# Antibody replacements against a PTS sugar transporter subunit

The target is PTS sugar transporter subunit IIB from Collinsella aerofaciens: MAKKKVLFVCATGVATSTVVEEKVIEYCKERGIDADFDQRNVASIAQIGEDFDLIVSTCQVTSQVSTPIVNGLPILTGFGDAAVYAKIAEILTA

The starting antibody Fv, numbered sequentially along each chain: VH: QVQLVQSGAEVKKPGASVKVSCKASGYNVTYYSIHWVRQAPGQRPEWMGWIYPKNGETKYSQKFQDRVNLTRDTSASTVFMELINLRFEDTAIYYCIRLGYEYPWGQGTLVTVSS VL: EIVLTQSPLSLPVTLGQPASISCRSSQDLTDEYGESRLNWFQQRPGQSPRRLIYKASERLSGVPDRFSGSGSGTDFTLRISRVEAEDIGVYYCMQSLEQLRTFGQGTRLEIK

Folding the sequences together gives this model.
């Protein structure tokens, strides 16, 4: 299985994206999912997003990019996070 | 086990057209763009264009924009590259590529243009 | 159009010895985030190309550490510290700064 690469983005604060990133990293570790992680601001998506297998965003993304984007806010809040984790696992274990 | 499996080799006459298929498996074809590159004998690879299968959006290099058409059938997890008005210099191996970290390539489709 | 020029185009080497391949770009490949958008691909005989290096110097997972990339701006180098028989093939640089990717001419690595 090829190693996947994940990009975490938000518009301003690193803290909210960092919290989501830490939770996703823990989820992957517990499940044996091997991936690399990077964090950038949301403006970078148009230029670098296509070199990633998954984008996890805690803010609204208006940029056009072909790489799948999942909403990371349910992971932060705890409401509806199971469905988000399921999609993350689907993409990262493909 | 992402795989891109292309249709078989083609022999065409000048002025004809060719349509090469690229079937994606091991992932959801609507998640990533598919790019097309060709490599003529002894030449560098040459980027032709891309398609985003989710909505059918395309972009073409200026060299090919009047002769290439990229389409998709998402229900079959397949994209297509059609090149019209074939010339001898279109003899090449044509590749589909999915972007992402590893850039998986199809196995290639040899198109030979011969009179 | 961004033009990439590789040298040498043919590189005979002795097994176990180092090899270096140069790629020069007609334009600065640094993106607005400071990353060099230069990639290296390996094409073994009869196979499709395989990505080795991205961002000029980052090896992909599973690429042996004898491969390294360096450079910035317009000048880039791929180095193999000790050539092995499986390294035979053609090596291409590719820019990904623009959506329309362009490749170098290729460097054929062969055993003396």
């Amino acid at each position: 299985m090829a190693k996947k690469k994940v990009l975490f983005v938000c518009a301003t604060g690193v803290a909210t994206s960092t919290v989501v990133e830490e939770k996703v990293i823990e989820y992957c570790k517990e499940r044996g999912i091997d991936a690399d992680f990077d964090q950038r601001n949301v403006a970078s998506i148009a230029q670098i997003g296509e070199d990633f297998d998954l984008i996890v965003s805690t803010c609204q993304v208006t940029s056009q990019v072909s790489t799948p984007i999942v909403n990371g806010l349910p992971i932060l809040t705890g409401f509806g996070d199971a469905a988000v984790y399921a999609k993350i696992a689907e993409i990262l274990t493909a | 086990q992402v795989q891109l499996v292309q249709s078989g080799a083609e022999v065409k006459k000048p002025g004809a057209s060719v349509k090469v298929s690229c079937k994606a498996s091991g992932y959801n074809v609507t998640y990533y763009s598919i790019h097309w590159v060709r490599q003529a004998p002894g030449q560098r690879p040459e980027w032709m264009g891309w398609i985003y299968p989710k909505n059918g959006e395309t972009k073409y290099s200026q060299k090919f924009q009047d002769r290439v058409n990229l389409t998709r059938d998402t229900s079959a997890s397949t994209v297509f590259m059609e090149l019209i008005n074939l010339r001898f210099e279109d003899t090449a191996i044509y590749y589909c590529i999915r972007l992402g970290y590893e850039y998986p390539w199809g196995q290639g489709t040899l198109v030979t243009v011969s009179s | 159009e961004i033009v990439l020029t590789q040298s040498p185009l043919s590189l005979p080497v002795t097994l176990g010895q180092p090899a270096s391949i140069s790629c020069r770009s007609s334009q600065d490949l640094t993106d607005e985030y400071g990353e060099s958008r230069l990639n290296w691909f390996q094409q073994r005989p009869g196979q499709s190309p395989r990505r080795l290096i991205y961002k000029a110097s980052e090896r992909l997972s599973g690429v042996p550490d004898r491969f390294s990339g360096s450079g910035s701006g317009t000048d880039f180098t791929l180095r193999i510290s000790r050539v092995e028989a499986e390294d035979i093939g053609v090596y291409y640089c590719m820019q990904s700064l623009e959506q329309l990717r362009t490749f170098g001419q290729g460097t054929r690595l062969e055993i003396k």

All structures and binding outcomes here are computed predictions, and none has been measured.

## 1. Light-chain R37F

Light-chain R37, in CDR-L1, forms a salt bridge with target D51. True or false: R37F weakens predicted binding?

False; it is roughly equal. The phenylalanine rests against target I48, and this greasy contact may offset the lost charge pair. The starting design remains the template, the best so far.

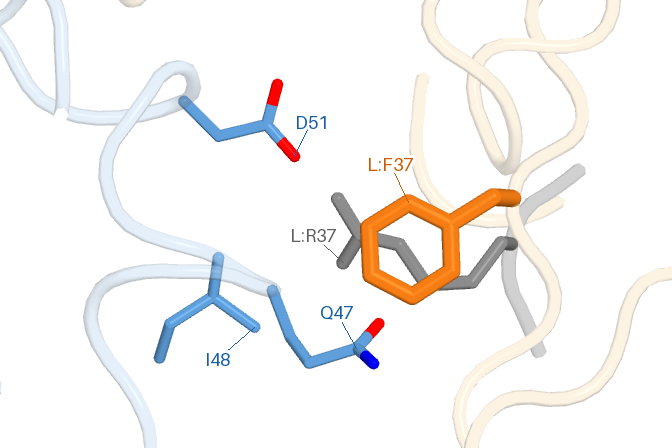
Light-chain R37F near target Q47, I48 and D51, with the old side chain gray, the new one orange and the target's residues blue. Dashes in these pictures mark polar contacts in a single prediction; the text counts only contacts that most of the models share.

## 2. Heavy-chain Y31V/R98L

Heavy-chain Y31, in CDR-H1, lies against target P68, K87 and I91 and hydrogen-bonds to E90. Heavy-chain R98, in CDR-H3, pairs with target D53. Does Y31V/R98L improve or worsen predicted binding?

It worsens it greatly, leaving no reliable docking arrangement. Either replacement could be responsible, and neither is kept.

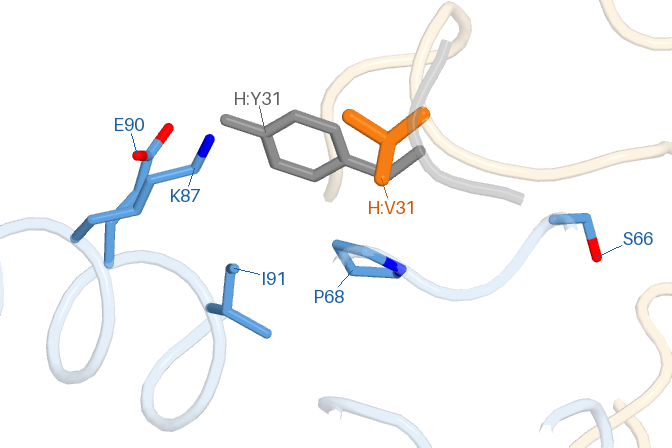
Heavy-chain Y31V, laid onto the earlier design's pose, near target P68, K87, E90 and I91.

## 3. Light-chain Y54L

Light-chain Y54, a framework residue, hydrogen-bonds to target K5. Is predicted binding lower or higher after Y54L?

It is essentially the same, so the template stays. The leucine meets target D51, while light-chain E58 picks up a salt bridge with target K5, perhaps compensating.

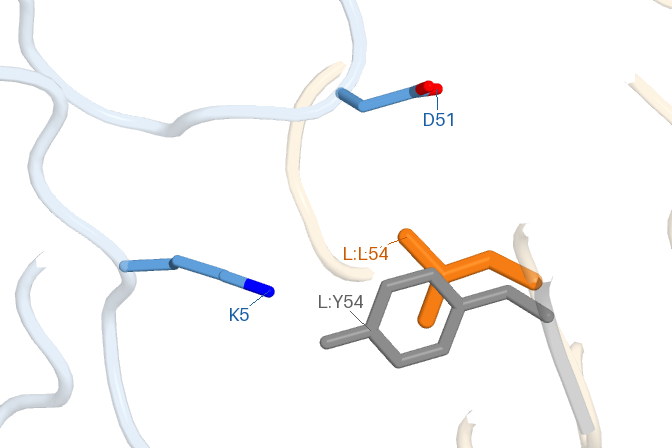
Light-chain Y54L beside target K5 and D51.

## 4. Heavy-chain Y31S

Y31S alone replaces the heavy-chain tyrosine that spans target P68, K87, E90 and I91. Does it help or harm modelled binding?

It harms it badly, and the mutant, with no dependable pose, is dropped. Serine keeps a hydroxyl but probably lacks the bulk to cover the proline and isoleucine.

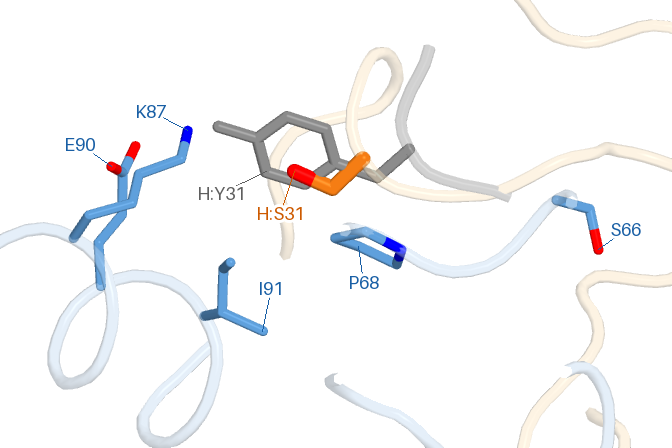
Heavy-chain Y31S near target P68, K87, E90 and I91.

## 5. Heavy-chain L99V

Heavy-chain L99, in CDR-H3, leans on target E50. True or false: the L99V mutant is predicted to bind less tightly than the template?

False; it is predicted to bind more tightly and becomes the template. The valine sits against target S66. Heavy-chain S33, W50 and Y101 gain packing with target S66, Q64 and D51 respectively, while heavy-chain Y32 and R98 let go of target D53. The shorter side chain may let the antibody settle closer to the target's Q64–S66 loop.

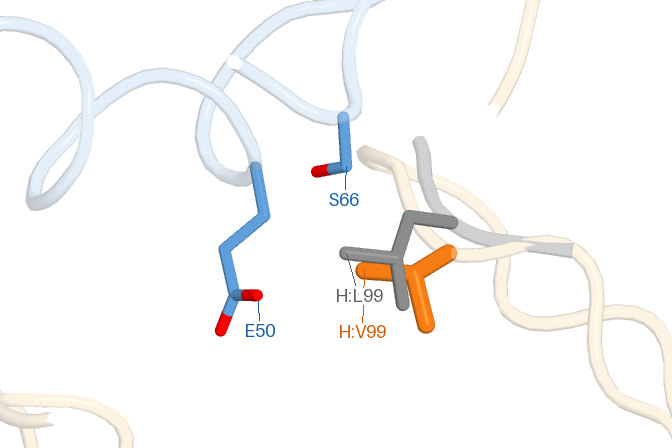
Heavy-chain L99V with target E50 and S66, the old binder laid onto the new pose.

## 6. Heavy-chain Y32K/Y101R

Heavy-chain Y32, in CDR-H1, touches target P68, and heavy-chain Y101, in CDR-H3, lies along target K5, D51, F52 and D53. Does Y32K/Y101R improve or worsen computed binding?

It worsens it sharply, and no trustworthy pose emerges. Both replacements trade a ring for a positive charge, but this discarded mutant cannot separate their effects.

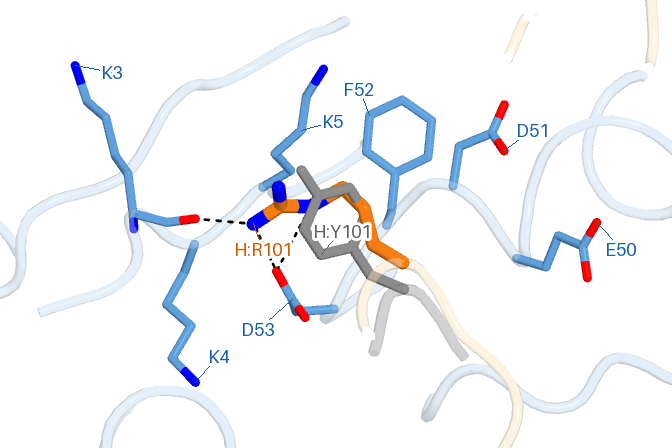
Heavy-chain Y101R near target K5, D51, F52 and D53.

## 7. Light-chain Y33D

Light-chain Y33, in CDR-L1, covers target R40, S44 and I48 and hydrogen-bonds to N41 and the A43 backbone. Is expected binding lower or higher after Y33D?

It is lower, so the tyrosine stays. The aspartate forms a salt bridge with target R40 and a hydrogen bond to S44, which apparently cannot replace the ring's broad coverage.

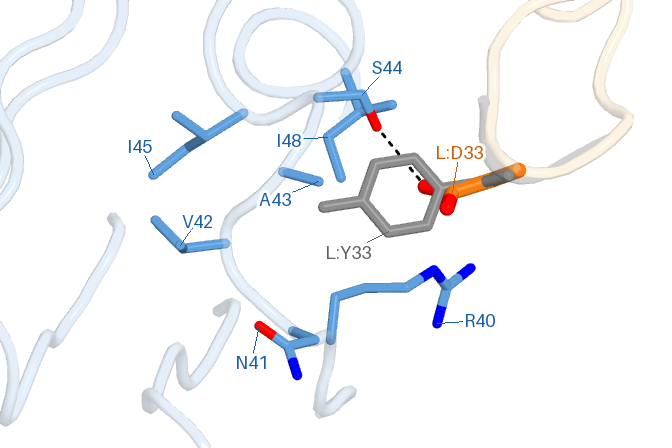
Light-chain Y33D near target R40, N41, A43, S44 and I48.

## 8. Light-chain R37V

In this template, light-chain R37 pairs with target D51, lies against Q47 and I48, and hydrogen-bonds to the Q47 backbone. Does R37V help or harm predicted binding?

It harms it severely and is not kept. Valine only grazes target Q47, and heavy-chain Y101 loses touch with target D51 and F52. It seems too short to supply either arginine's salt bridge or phenylalanine's contact with target I48.

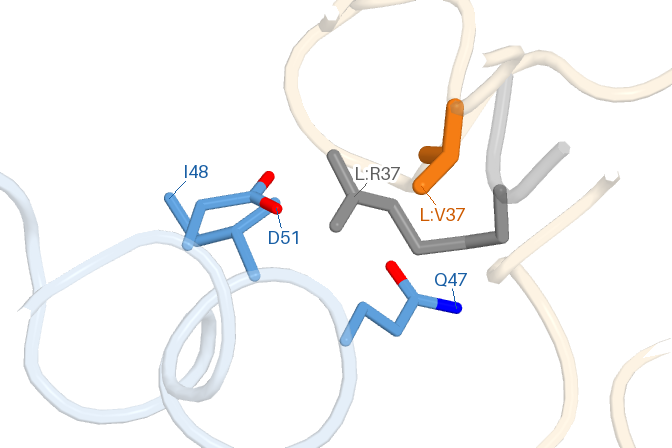
Light-chain R37V beside target Q47, I48 and D51.

## 9. Light-chain E32T

Light-chain E32, in CDR-L1, touches and hydrogen-bonds to target S44. True or false: E32T loosens modelled binding?

False; it is about equal, and the template stands. Threonine hydrogen-bonds to target Q47 through both backbone and side chain, apparently an even exchange of polar partners.

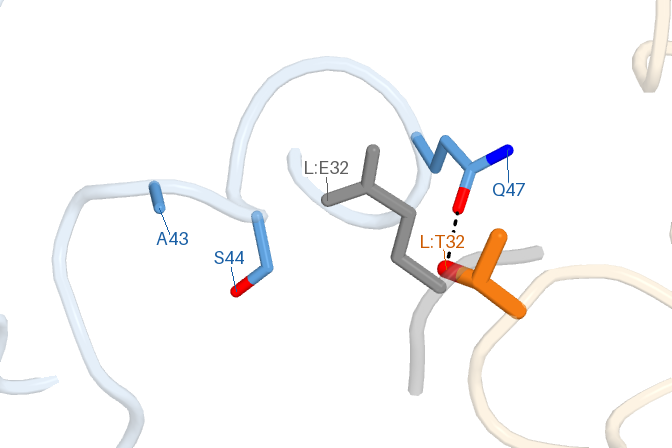
Light-chain E32T near target A43, S44 and Q47.

## 10. Heavy-chain Y101E

Heavy-chain Y101 rests across target K5, D51, F52 and D53. Does Y101E improve or worsen predicted binding?

It worsens it drastically, with no convincing pose, and is set aside. Despite the nearby lysine, glutamate is probably repelled by target E50, D51 and D53.

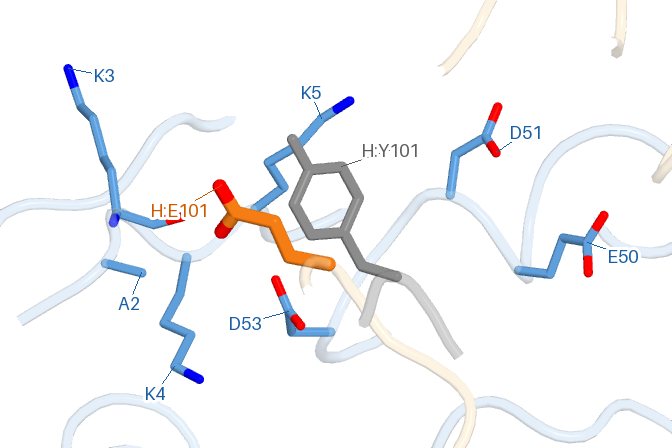
Heavy-chain Y101E among target K5, E50, D51 and D53.

## 11. Heavy-chain Y32F

Heavy-chain Y32 contacts target P68, and Y32F removes only its hydroxyl. Is computed binding lower or higher afterward?

It is far lower, and the mutant cannot be placed reliably, so the tyrosine stays. The hydroxyl seems to matter, although the template's contacts do not show why.

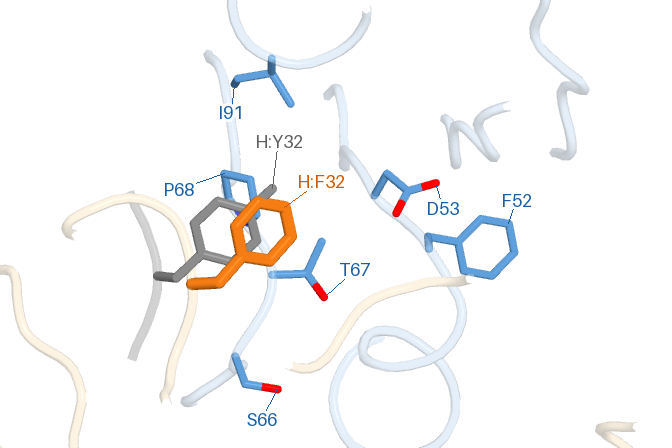
Heavy-chain Y32F near target D53, T67 and P68.

## 12. Light-chain R37K

Light-chain R37 engages target Q47, I48 and D51, and R37K preserves its charge. Does that help or harm predicted binding?

It harms it greatly, so arginine remains. Lysine keeps the bonds to target D51 and the Q47 backbone but loses the packing against Q47 and I48. Phenylalanine, tolerated on the earlier template, does reach I48, so a broad, flat side chain may matter more than charge alone.

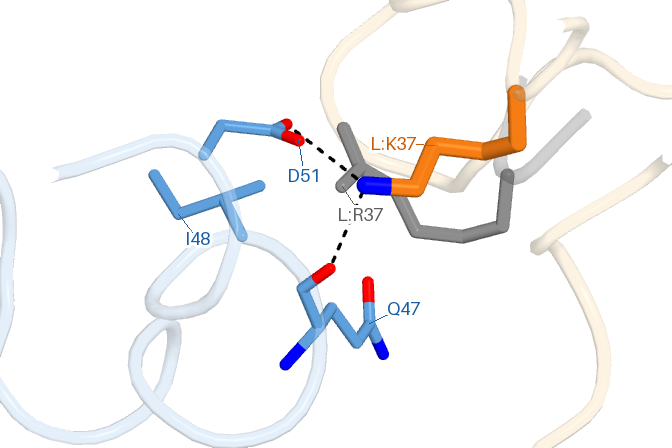
Light-chain R37K beside target Q47, I48 and D51.

## 13. Heavy-chain G26L/light-chain Y54F

Heavy-chain G26, in CDR-H1, just brushes target A94. Light-chain Y54 hydrogen-bonds to target K5 and touches D51. True or false: G26L/Y54F is predicted to bind less tightly?

True, and neither replacement is kept. The leucine still only skims target A94, while the phenylalanine keeps D51 but loses K5. Light-chain Y54L gave up that bond without penalty earlier, so the cause is unclear.

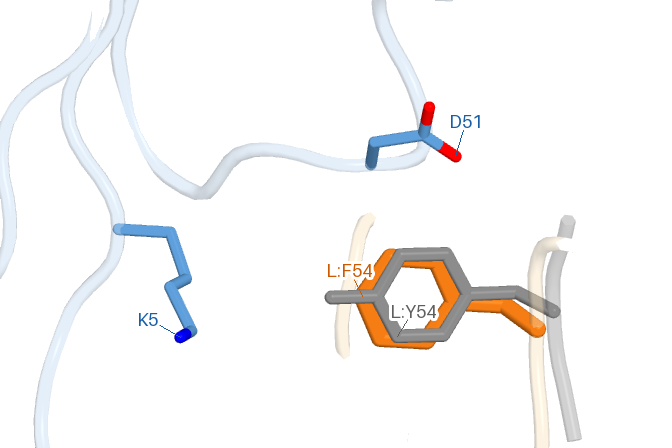
Light-chain Y54F beside target K5 and D51.

## 14. Heavy-chain Y101R

Y101R now comes alone, replacing the heavy-chain ring that meets target K5, D51, F52 and D53. Does it improve or worsen expected binding?

It improves it, and this mutant becomes the template. Arginine keeps those contacts, adds a salt bridge with target D53, and hydrogen-bonds to the backbones of target K3 and E50. A long, positive side chain plausibly suits the acidic patch that disfavors glutamate. This also points to heavy-chain Y32K as the problem in mutant 6.

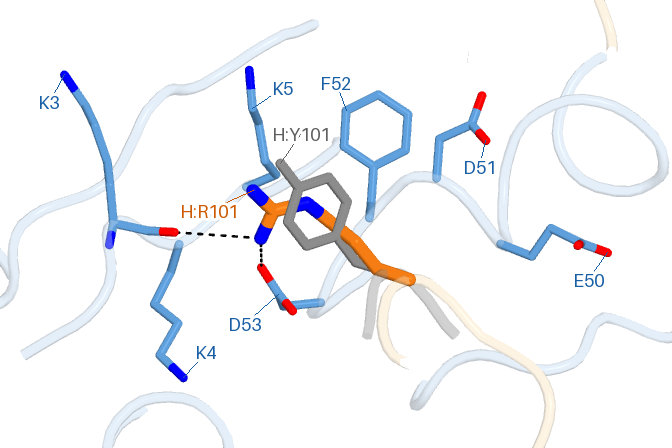
Heavy-chain Y101R among target K3, K5, E50, D51, F52 and D53.

## 15. Heavy-chain Y103M/light-chain E32D

Heavy-chain Y103, in CDR-H3, has only marginal contact with target E50. Light-chain E32 now touches target Q47 and hydrogen-bonds to it through its own backbone. Is predicted binding lower or higher after Y103M/E32D?

It is higher, and both replacements are kept. The methionine makes no lasting target contact, while the aspartate adds a side-chain hydrogen bond to target Q47. Heavy-chain E102 gains a salt bridge with target K4, though it also nears the like-charged D53. The new bonds may explain the gain, but neither replacement can be credited alone.

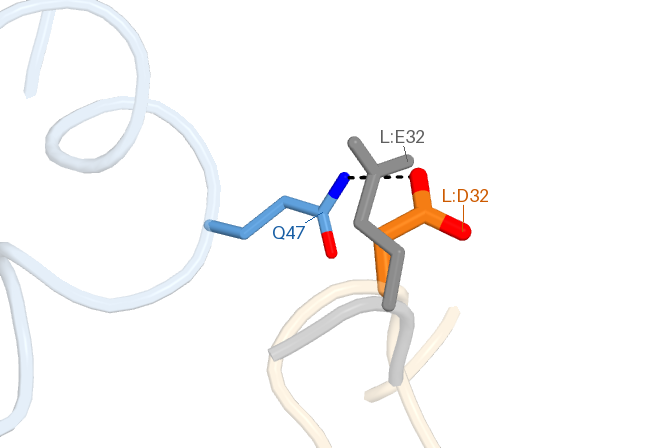
Light-chain E32D beside target Q47.

## What this target wants

The best design carries heavy-chain L99V/Y101R/Y103M and light-chain E32D. It is predicted to bind far better than the starting antibody, with a confidently modelled interface.

Its sequence is: VH: QVQLVQSGAEVKKPGASVKVSCKASGYNVTYYSIHWVRQAPGQRPEWMGWIYPKNGETKYSQKFQDRVNLTRDTSASTVFMELINLRFEDTAIYYCIRVGREMPWGQGTLVTVSS VL: EIVLTQSPLSLPVTLGQPASISCRSSQDLTDDYGESRLNWFQQRPGQSPRRLIYKASERLSGVPDRFSGSGSGTDFTLRISRVEAEDIGVYYCMQSLEQLRTFGQGTRLEIK

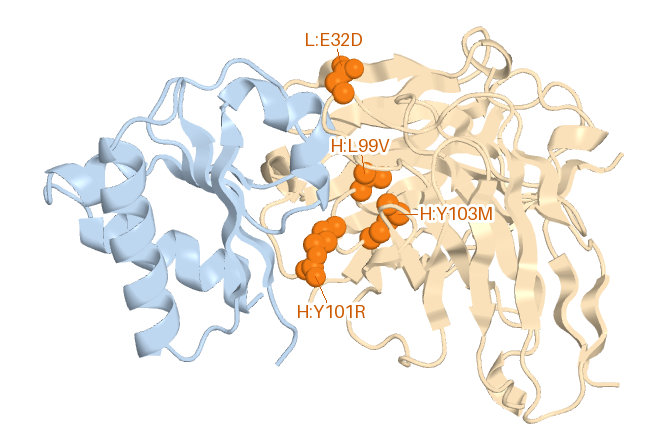
The whole final complex, with the target pale blue, the binder pale orange and the side chains that differ from the start as orange spheres.

The predictions favor positive charge facing the target's acidic stretch: heavy-chain R101 at target D53, light-chain R37 at D51 and light-chain R101 at E50. Around the target's Q64–P68 segment, they favor tyrosines at heavy-chain 31 and 32 and the compact heavy-chain V99, with heavy-chain S33, Y52, N55 and E57 supplying hydrogen bonds. Along the target's S44–I48 helix, they favor tyrosine at light-chain 33 and a polar residue at light-chain 32.

They argue against shrinking heavy-chain Y31, stripping the hydroxyl from heavy-chain Y32, placing an acid at heavy-chain 101 or light-chain 33, and putting valine or lysine at light-chain 37. In these models, a salt bridge appears to pay best when the side chain also preserves the packing around it.